# Side-chain changes in a minibinder against a Lactobacillus head-tail connector protein

The target is a head-tail connector protein from Lactobacillus.

Target sequence: MTDSTGVTVDDLRDYLASDAPDEFLQRLIDEAEYDAHHIVGDDIPIERCRQNRDFNQAVRILADYDNASRGAQDSQAHAYPRSFLYRMNQCKWTLRRNADGSE

Starting binder sequence: SFSKDDLADFYVLMLRNFISVARGYPKKKKEKLFKEVKSDALLYFRSTGGPNPKSPDAAFALMEKIGDEYIRENKPEYLPVIEEFRRVLAQ

Structure prediction before any mutation:
């Protein structure tokens, strides 16, 4: 369950089937990683998060959601897709288990 | 939209993950980790558009109430997870 590099612009471009500029896609990644990292916890280095497949899939899901919802106002503050919530719960506890003990 | 079935699945996921990490920890450390479980419950409700509990404590209590009732009636195979959670938390 290990990725070595996290979500890249090429990865997200393929996931979205998007022709958007690199800078735009990088911003979507950065913002999604910020939210996802905060949910995992500030004490877990982002480099460890990027090695986790569920974390990277959560980043793709959130970046896709944010890309699709640009300019739209959601009546719910901080509404996240359910698939994001599931992936985040899975990776949060996997990452915290490894940080607190062996394995 | 809000679904009790989806809530029950997420509730059990949270409990399984807590059990896997917290088993064998001292009580004070388990209480600290349990605060994270409560925060996850609040995040769930804020994201799903159903009931709107105002605190992590209220969110977990509501998730437990709805989840326990739904599981007992519809998904009794999840009951051992609930019992193990209570045992781990009480140790």
């Amino acid at each position: 369950m290990t990725d070595s590099t996290g979500v890249t612009v090429d990865d997200l471009r393929d996931y979205l089937a998007s022709d958007a500029p690199d800078e735009f896609l990088q911003r979507l990644i950065d913002e999604a990683e910020y939210d996802a990292h905060h949910i995992v916890g500030d004490d877990i280095p982002i480099e460890r998060c990027r090695q986790n497949r569920d974390f990277n899939q959560a980043v793709r899901i959130l970046a896709d959601y944010d890309n699709a919802s640009r300019g739209a106002q959601d009546s719910q503050a901080h509404a996240y897709p359910r698939s994001f919530l599931y992936r985040m719960n899975q990776c949060k506890w996997t990452l915290r288990r490894n940080a607190d003990g062996s394995e | 939209s809000f679904s009790k079935d989806d809530l029950a699945d997420f509730y059990v996921l949270m409990l399984r993950n807590f059990i896997s990490v917290a088993r064998g920890y001292p009580k004070k450390k388990k209480e600290k980790l349990f605060k994270e479980v409560k925060s996850d419950a609040l995040l769930y409700f804020r994201s799903t558009g159903g009931p709107n509990p105002k605190s992590p404590d209220a969110a977990f209590a509501l998730m437990e109430k709805i989840g326990d009732e739904y599981i007992r009636e519809n998904k009794p195979e999840y009951l051992p997870v609930i019992e193990e959670f209570r045992r781990v938390l009480a140790q």

All structures and binding effects described here are predicted by computation, and none comes from a laboratory measurement.

1. The first round makes the change T48→S in a binder loop, where the threonine grazes target R82 and L85. With this change in place, the binder's hold on the target is predicted to stay about the same. The serine has no lasting target contact, and binder S47 loses touch with target L85. The threonine's methyl group appears to contribute little, and the starting design remains the incumbent.

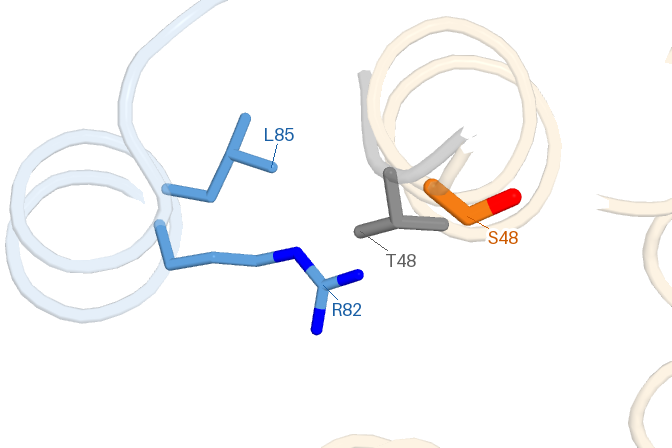
T48→S beside target R82 and L85, with the old side chain in gray, the new one in orange and target residues in blue. In every panel, a dashed line is a polar contact in that particular model; the description keeps to bonds found in a majority of the models.

2. This round pairs Y25→K, in a loop, with K32→M, in helix 2. Binder Y25 only brushes target D100, and K32 has no persistent partner on the target. With both changes, the binder is predicted to grip the target better. Neither new residue makes a steady contact, so the contacts do not explain the gain, and it cannot be assigned to either change. The variant becomes the incumbent.

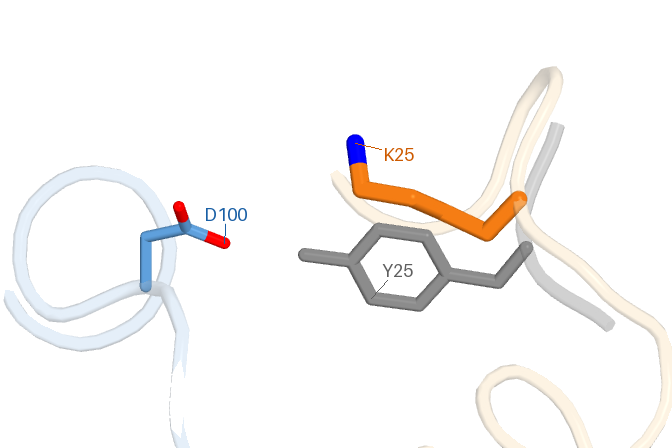
Y25→K near target D100.

3. N17→L in helix 1 is combined with L33→F in helix 2. Binder N17 hydrogen-bonds to the side chain and backbone of target N89, and both N17 and L33 rest against target W93. The predicted outcome is a large loss of affinity, and the variant cannot be placed reliably on the target. Leucine cannot reproduce the amide's hydrogen bonds, and phenylalanine may crowd the tryptophan; either could be responsible. The incumbent stands.

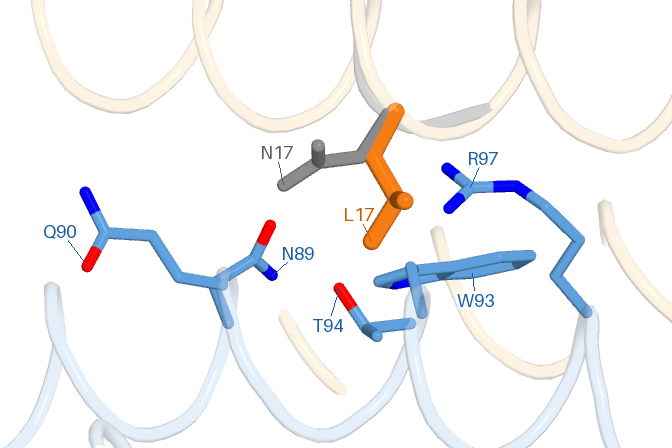
N17→L, overlaid on the earlier design's pose, with target N89, Q90, W93, T94 and R97.

4. T48→S is tried again, now on the design carrying K25 and M32, in which the loop threonine has no steady target contact. Next to the incumbent, the variant is predicted to bind about equally well. The serine also finds no partner, and binder S47 again separates from target L85. That contact seems dispensable, and the change is not kept.

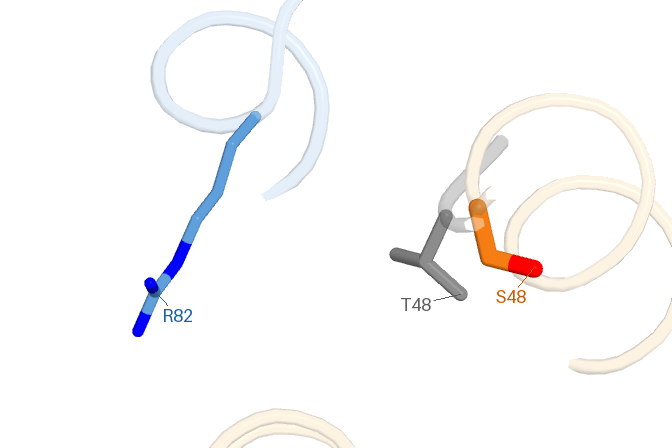
T48→S near target R82.

5. S47→I alters a helix 2 serine that lies against target Y80 and L85. The prediction flags a large loss of affinity. The isoleucine keeps both neighbors and reaches target F84, and binder Y44 now meets target L85, but binder L43 loses target Y80. A bulky, branched side chain may disturb the fit at this end of the helix, even though it adds nonpolar contact. The incumbent keeps its serine.

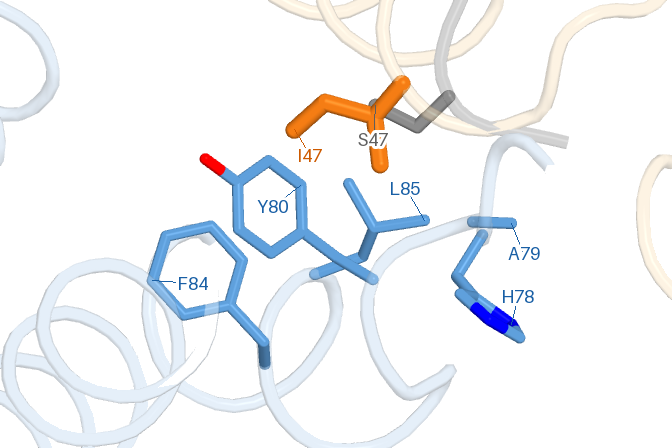
S47→I among target H78, A79, Y80, F84 and L85.

6. The changes are L13→H in helix 1 and L33→V in helix 2. Binder L13 sits against target Y86 and N89, and L33 against target W93. Bearing these substitutions, the binder is predicted to bind far less strongly, and no dependable model of the complex emerges. Histidine brings a polar ring to a site that leucine filled, while valine may fall short of the tryptophan. Both variants altered at position 33 so far fare poorly, but each carries a second change, so the role of L33 is unresolved. Neither change is retained.

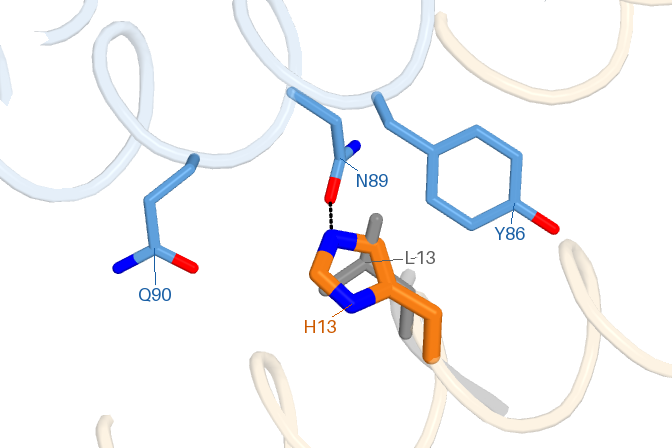
L13→H with target Y86, N89 and Q90.

7. V37→L lengthens a helix 2 side chain that touches target W93. Provided the leucine is present, the binder's hold is expected to tighten. L37 keeps the tryptophan contact, and neighboring binder E36 gains a backbone hydrogen bond to target K92. The extra carbon probably fills the space beside the indole ring more completely, and leucine also suits a helix better than valine does. Because the change is made alone, the gain belongs to it, and the variant becomes the incumbent.

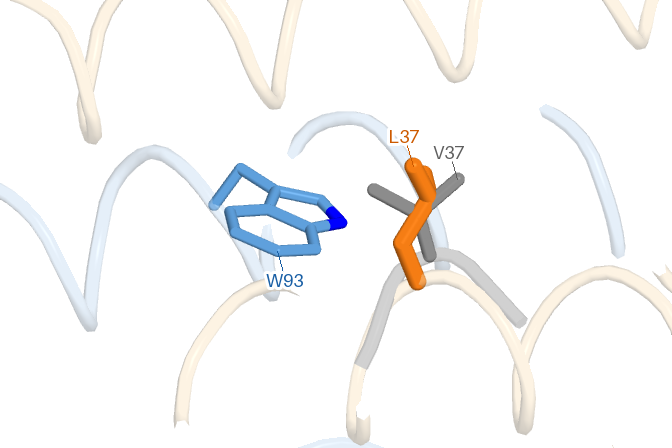
V37→L against target W93.

8. N17→L returns, this time with E36→M in helix 2. Binder N17 hydrogen-bonds to target N89 and touches target W93. Binder E36 lies along target K92, W93 and R96, forms salt bridges with K92 and R96, and has the backbone hydrogen bond to K92. With these changes, the modelled grip is far worse, and the binder's position becomes uncertain. Methionine offers a side chain of similar length but no charge for the basic residues. N17→L is shared with round 3, which casts suspicion on it without isolating it. The incumbent is unchanged.

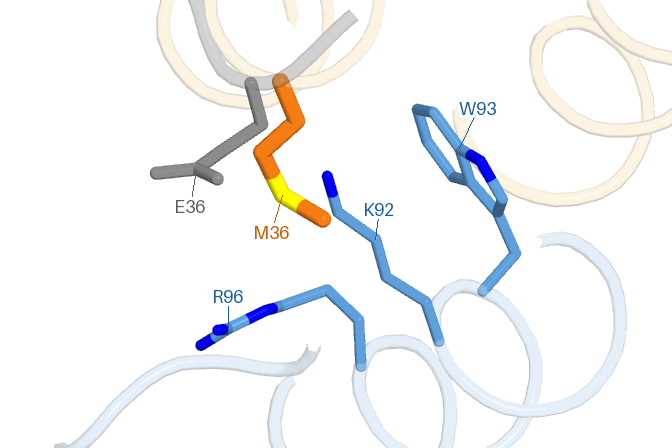
E36→M with target K92, W93 and R96.

9. M14→D in helix 1 accompanies S47→Q in helix 2. Binder M14 makes only glancing contact with target N89, while S47 touches target Y80 and L85. The computed outcome for the pair is a large loss of affinity. D14 forms a hydrogen bond to target W93, and Q47 contacts target A79, Y80 and L85 and bonds to the Y80 backbone. Meanwhile, binder F10 loses its backbone hydrogen bond to target Y86, and binder L13 parts from target N89. The result is consistent with limited room at position 47, as in round 5, although the cost of partly burying an aspartate could also explain it. Both changes are dropped.

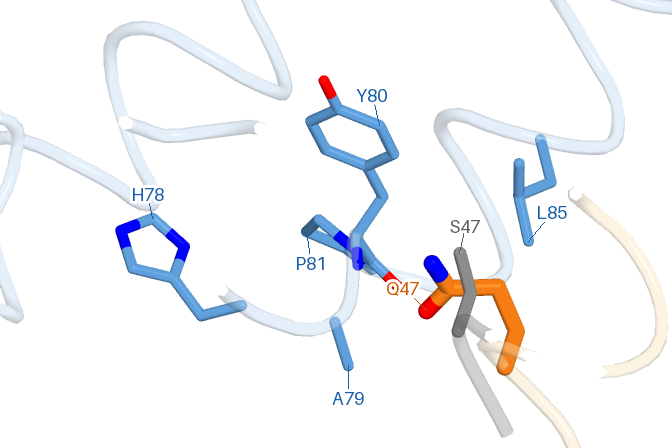
S47→Q with target H78, A79, Y80, P81 and L85.

10. D9→A and F10→L change adjacent residues of helix 1. Binder D9 skims target R82 and Y86, whereas F10 nestles among target L85, Y86 and N89 and has a backbone hydrogen bond to Y86. Relative to the incumbent, the variant is predicted to bind far worse, and it has no well-defined placement. Loss of the broad aromatic ring is the likelier cause, though removing a negative charge near target R82 may contribute. The incumbent stays.

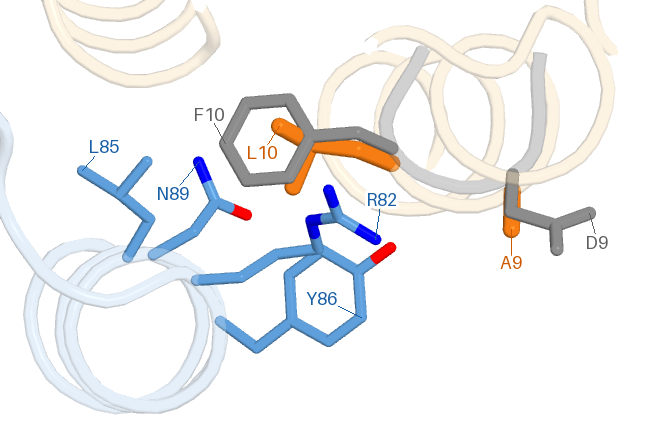
F10→L and D9→A with target R82, L85, Y86 and N89.

11. D40→E and Y44→L both fall in helix 2. Binder D40 hydrogen-bonds to target N89 and W93 and lies against target K92, with which it forms a salt bridge; Y44 is only marginally in contact with target L85. The pair is flagged for a large predicted drop in affinity, with no trustworthy bound arrangement. Glutamate preserves the charge, but its added length may carry the carboxylate past its partners. An effect from the lost tyrosine cannot be excluded. Neither change goes forward.

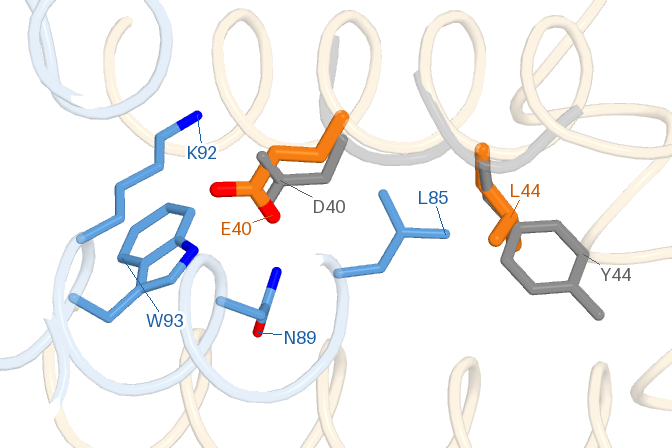
D40→E and Y44→L, overlaid on the earlier design's pose, with target L85, N89, K92 and W93.

12. N17→T and V21→A shorten side chains on one face of helix 1. Binder N17 bonds to target N89 and adjoins target W93, while V21 leans on target W93 and R97. Carrying both, the binder is expected to bind much more weakly, and how it would sit on the target is unclear. Threonine is polar but may not reach N89, and alanine would cover less of the tryptophan. Every replacement of N17 so far coincides with a large predicted loss, always alongside another change. The incumbent is retained.

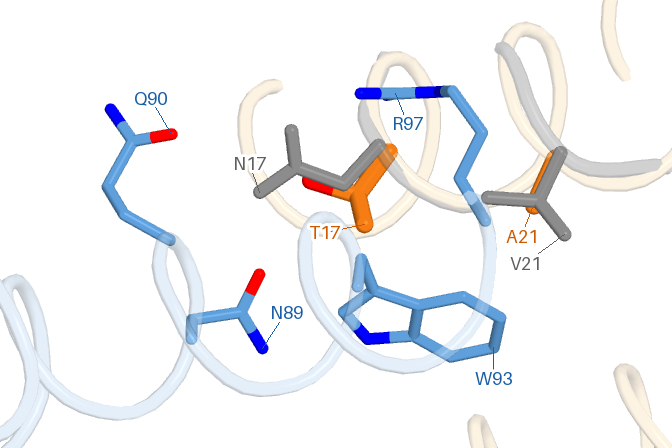
N17→T and V21→A, overlaid on the earlier design's pose, with target N89, Q90, W93 and R97.

13. E73→K reverses a charge in helix 3, at a position with no steady target contact. With the lysine present, the binder's hold is predicted to remain much as it was. K73 does not engage the target either, so the charge is probably too remote to matter. The change is not adopted.

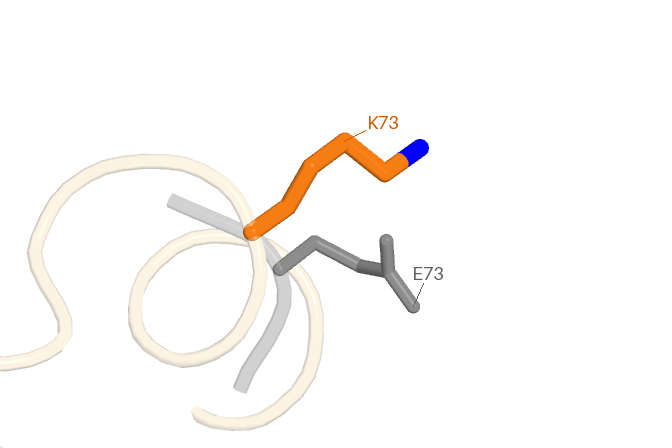
E73→K, with no target residue close enough to be drawn.

14. S20→L in helix 1 is paired with L43→V in helix 2. Binder S20 hydrogen-bonds to target R97, and L43 fits against target I39, Y80 and L85. With this pair, the binder is predicted to grip the target far worse. L20 loses the hydrogen bond and scarcely reaches the arginine, while V43 retains only target I39. Both a polar link and much of a nonpolar contact patch disappear, and either loss could account for the result. The incumbent stands.

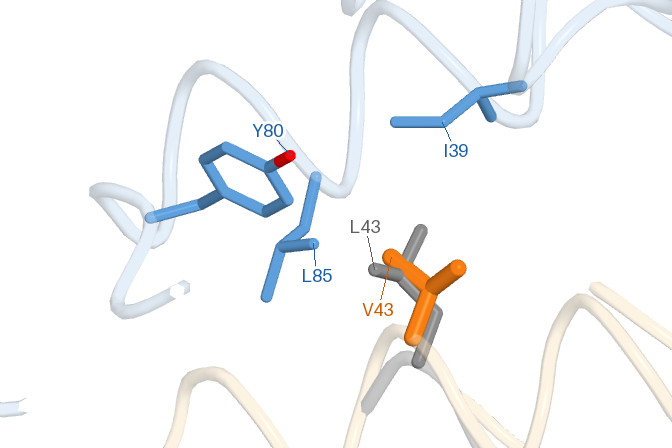
L43→V with target I39, Y80 and L85.

15. The changes are D6→E in helix 1 and S39→K in helix 2. Binder D6 lies against target R82, forms a salt bridge with it and hydrogen-bonds to target Y86; binder S39 has no stable target contact. The predicted outcome is a gain of affinity. E6 keeps only the salt bridge, and K39 finds no partner. Binder S1 picks up a backbone hydrogen bond to target R82, while binder F10 loses its own to target Y86. Glutamate and lysine both favor helices more than the residues they replace, which may help, but the contacts give no clear explanation and neither change is isolated. The variant becomes the incumbent.

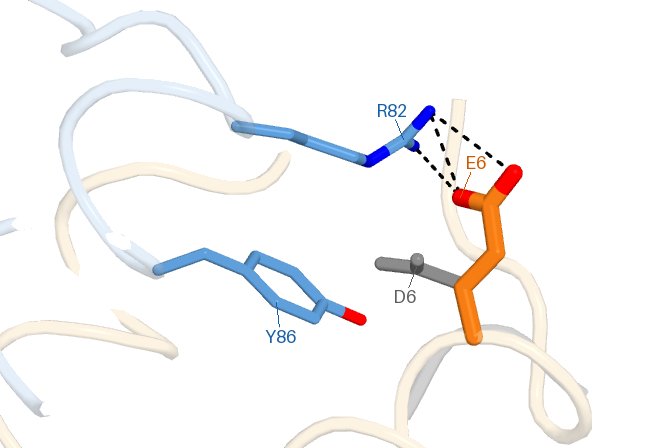
D6→E with target R82 and Y86.

16. L7→A in helix 1 comes with P51→S in a loop, and neither original residue is in sustained contact with the target. Compared with the incumbent, the variant is computed to bind about as well. The new residues also stay clear of the target. Binder Y44 gains contact with target L85 and binder S1 loses its bond to target R82, shifts that are apparently minor or offsetting. The incumbent remains.

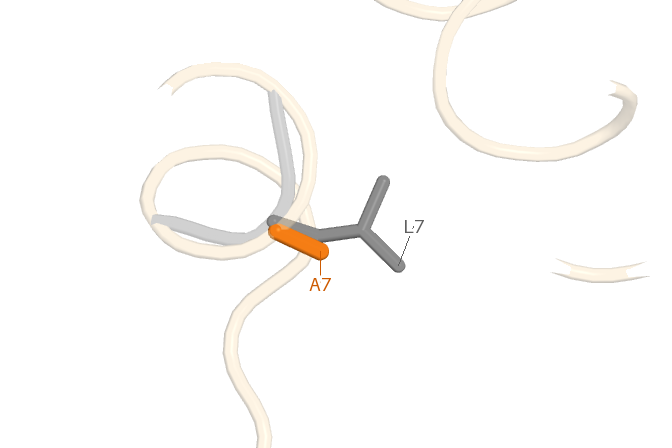
L7→A, with no target residue close enough to be drawn.

17. R23→K and P26→S alter binder loop residues that have no regular target partner. The prediction marks the pair as roughly neutral for affinity. Neither replacement engages the target, and the bond from binder S1 to target R82 again lapses, suggesting that it carries little weight. The changes are not kept.

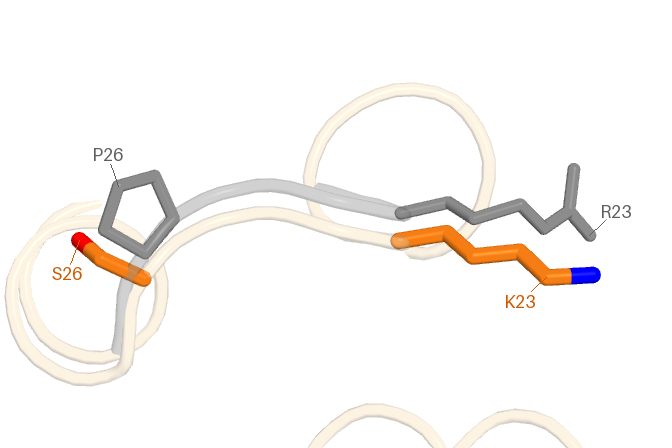
R23→K and P26→S, with no target residue close enough to be drawn.

18. D68→E lengthens an acidic side chain in helix 3 that makes no steady target contact. Bearing this substitution, the binder is predicted to bind with essentially unchanged strength. E68 stays off the interface, binder S47 adds a contact with target A79, and binder S1 loses its bond to target R82. A conservative change away from the binding face plausibly has little to act on, and the incumbent is unchanged.

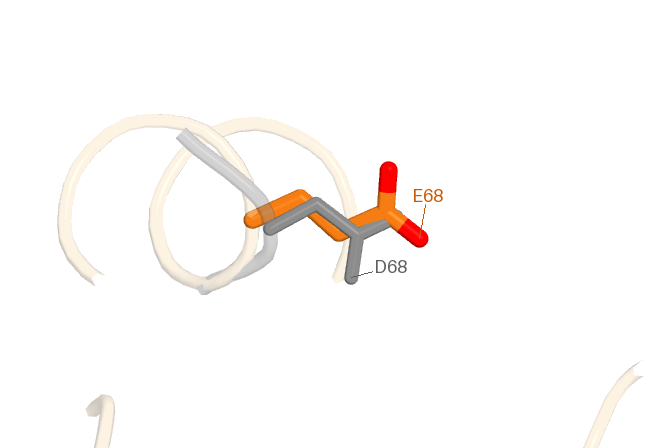
D68→E, with no target residue close enough to be drawn.

The best design overall is the one from round 15, carrying D6→E, Y25→K, K32→M, V37→L and S39→K. It is predicted to bind far better than the starting design, and its interface is modelled with confidence.

Final binder sequence: SFSKDELADFYVLMLRNFISVARGKPKKKKEMLFKELKKDALLYFRSTGGPNPKSPDAAFALMEKIGDEYIRENKPEYLPVIEEFRRVLAQ

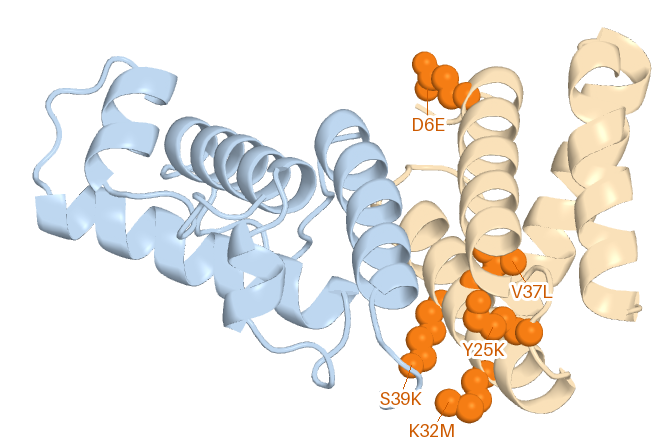
The final complex, with the target in pale blue, the binder in pale orange and side chains that differ from the start as orange spheres.

The predictions favor a binder whose first two helices enclose the helical stretch of the target from R82 to R97. Target W93 calls for close, mostly nonpolar cover, supplied by binder F18, V21, L33 and L37, with leucine preferred to valine at position 37. Target L85 and Y86 suit the aromatic F10, with L13 also against Y86, and target I39, Y80 and L85 suit a full-length leucine at binder position 43. Position 47 appears best kept small.

Around these contacts, the favored design places acidic residues opposite the target's basic ones: binder E6 at target R82, E36 at target K92 and R96, and D40 at target K92. Short polar side chains provide hydrogen bonds, from binder N17 to target N89, D40 to target N89 and W93, and S20 to target R97. The predictions argue against making these polar residues hydrophobic, lengthening D40, shrinking the nonpolar side chains at the interface or adding bulk at position 47, although only the last of these rests on a change tested alone. The loop and helix 3 positions sampled away from the interface appear tolerant, and extra contacts do not by themselves imply stronger predicted binding.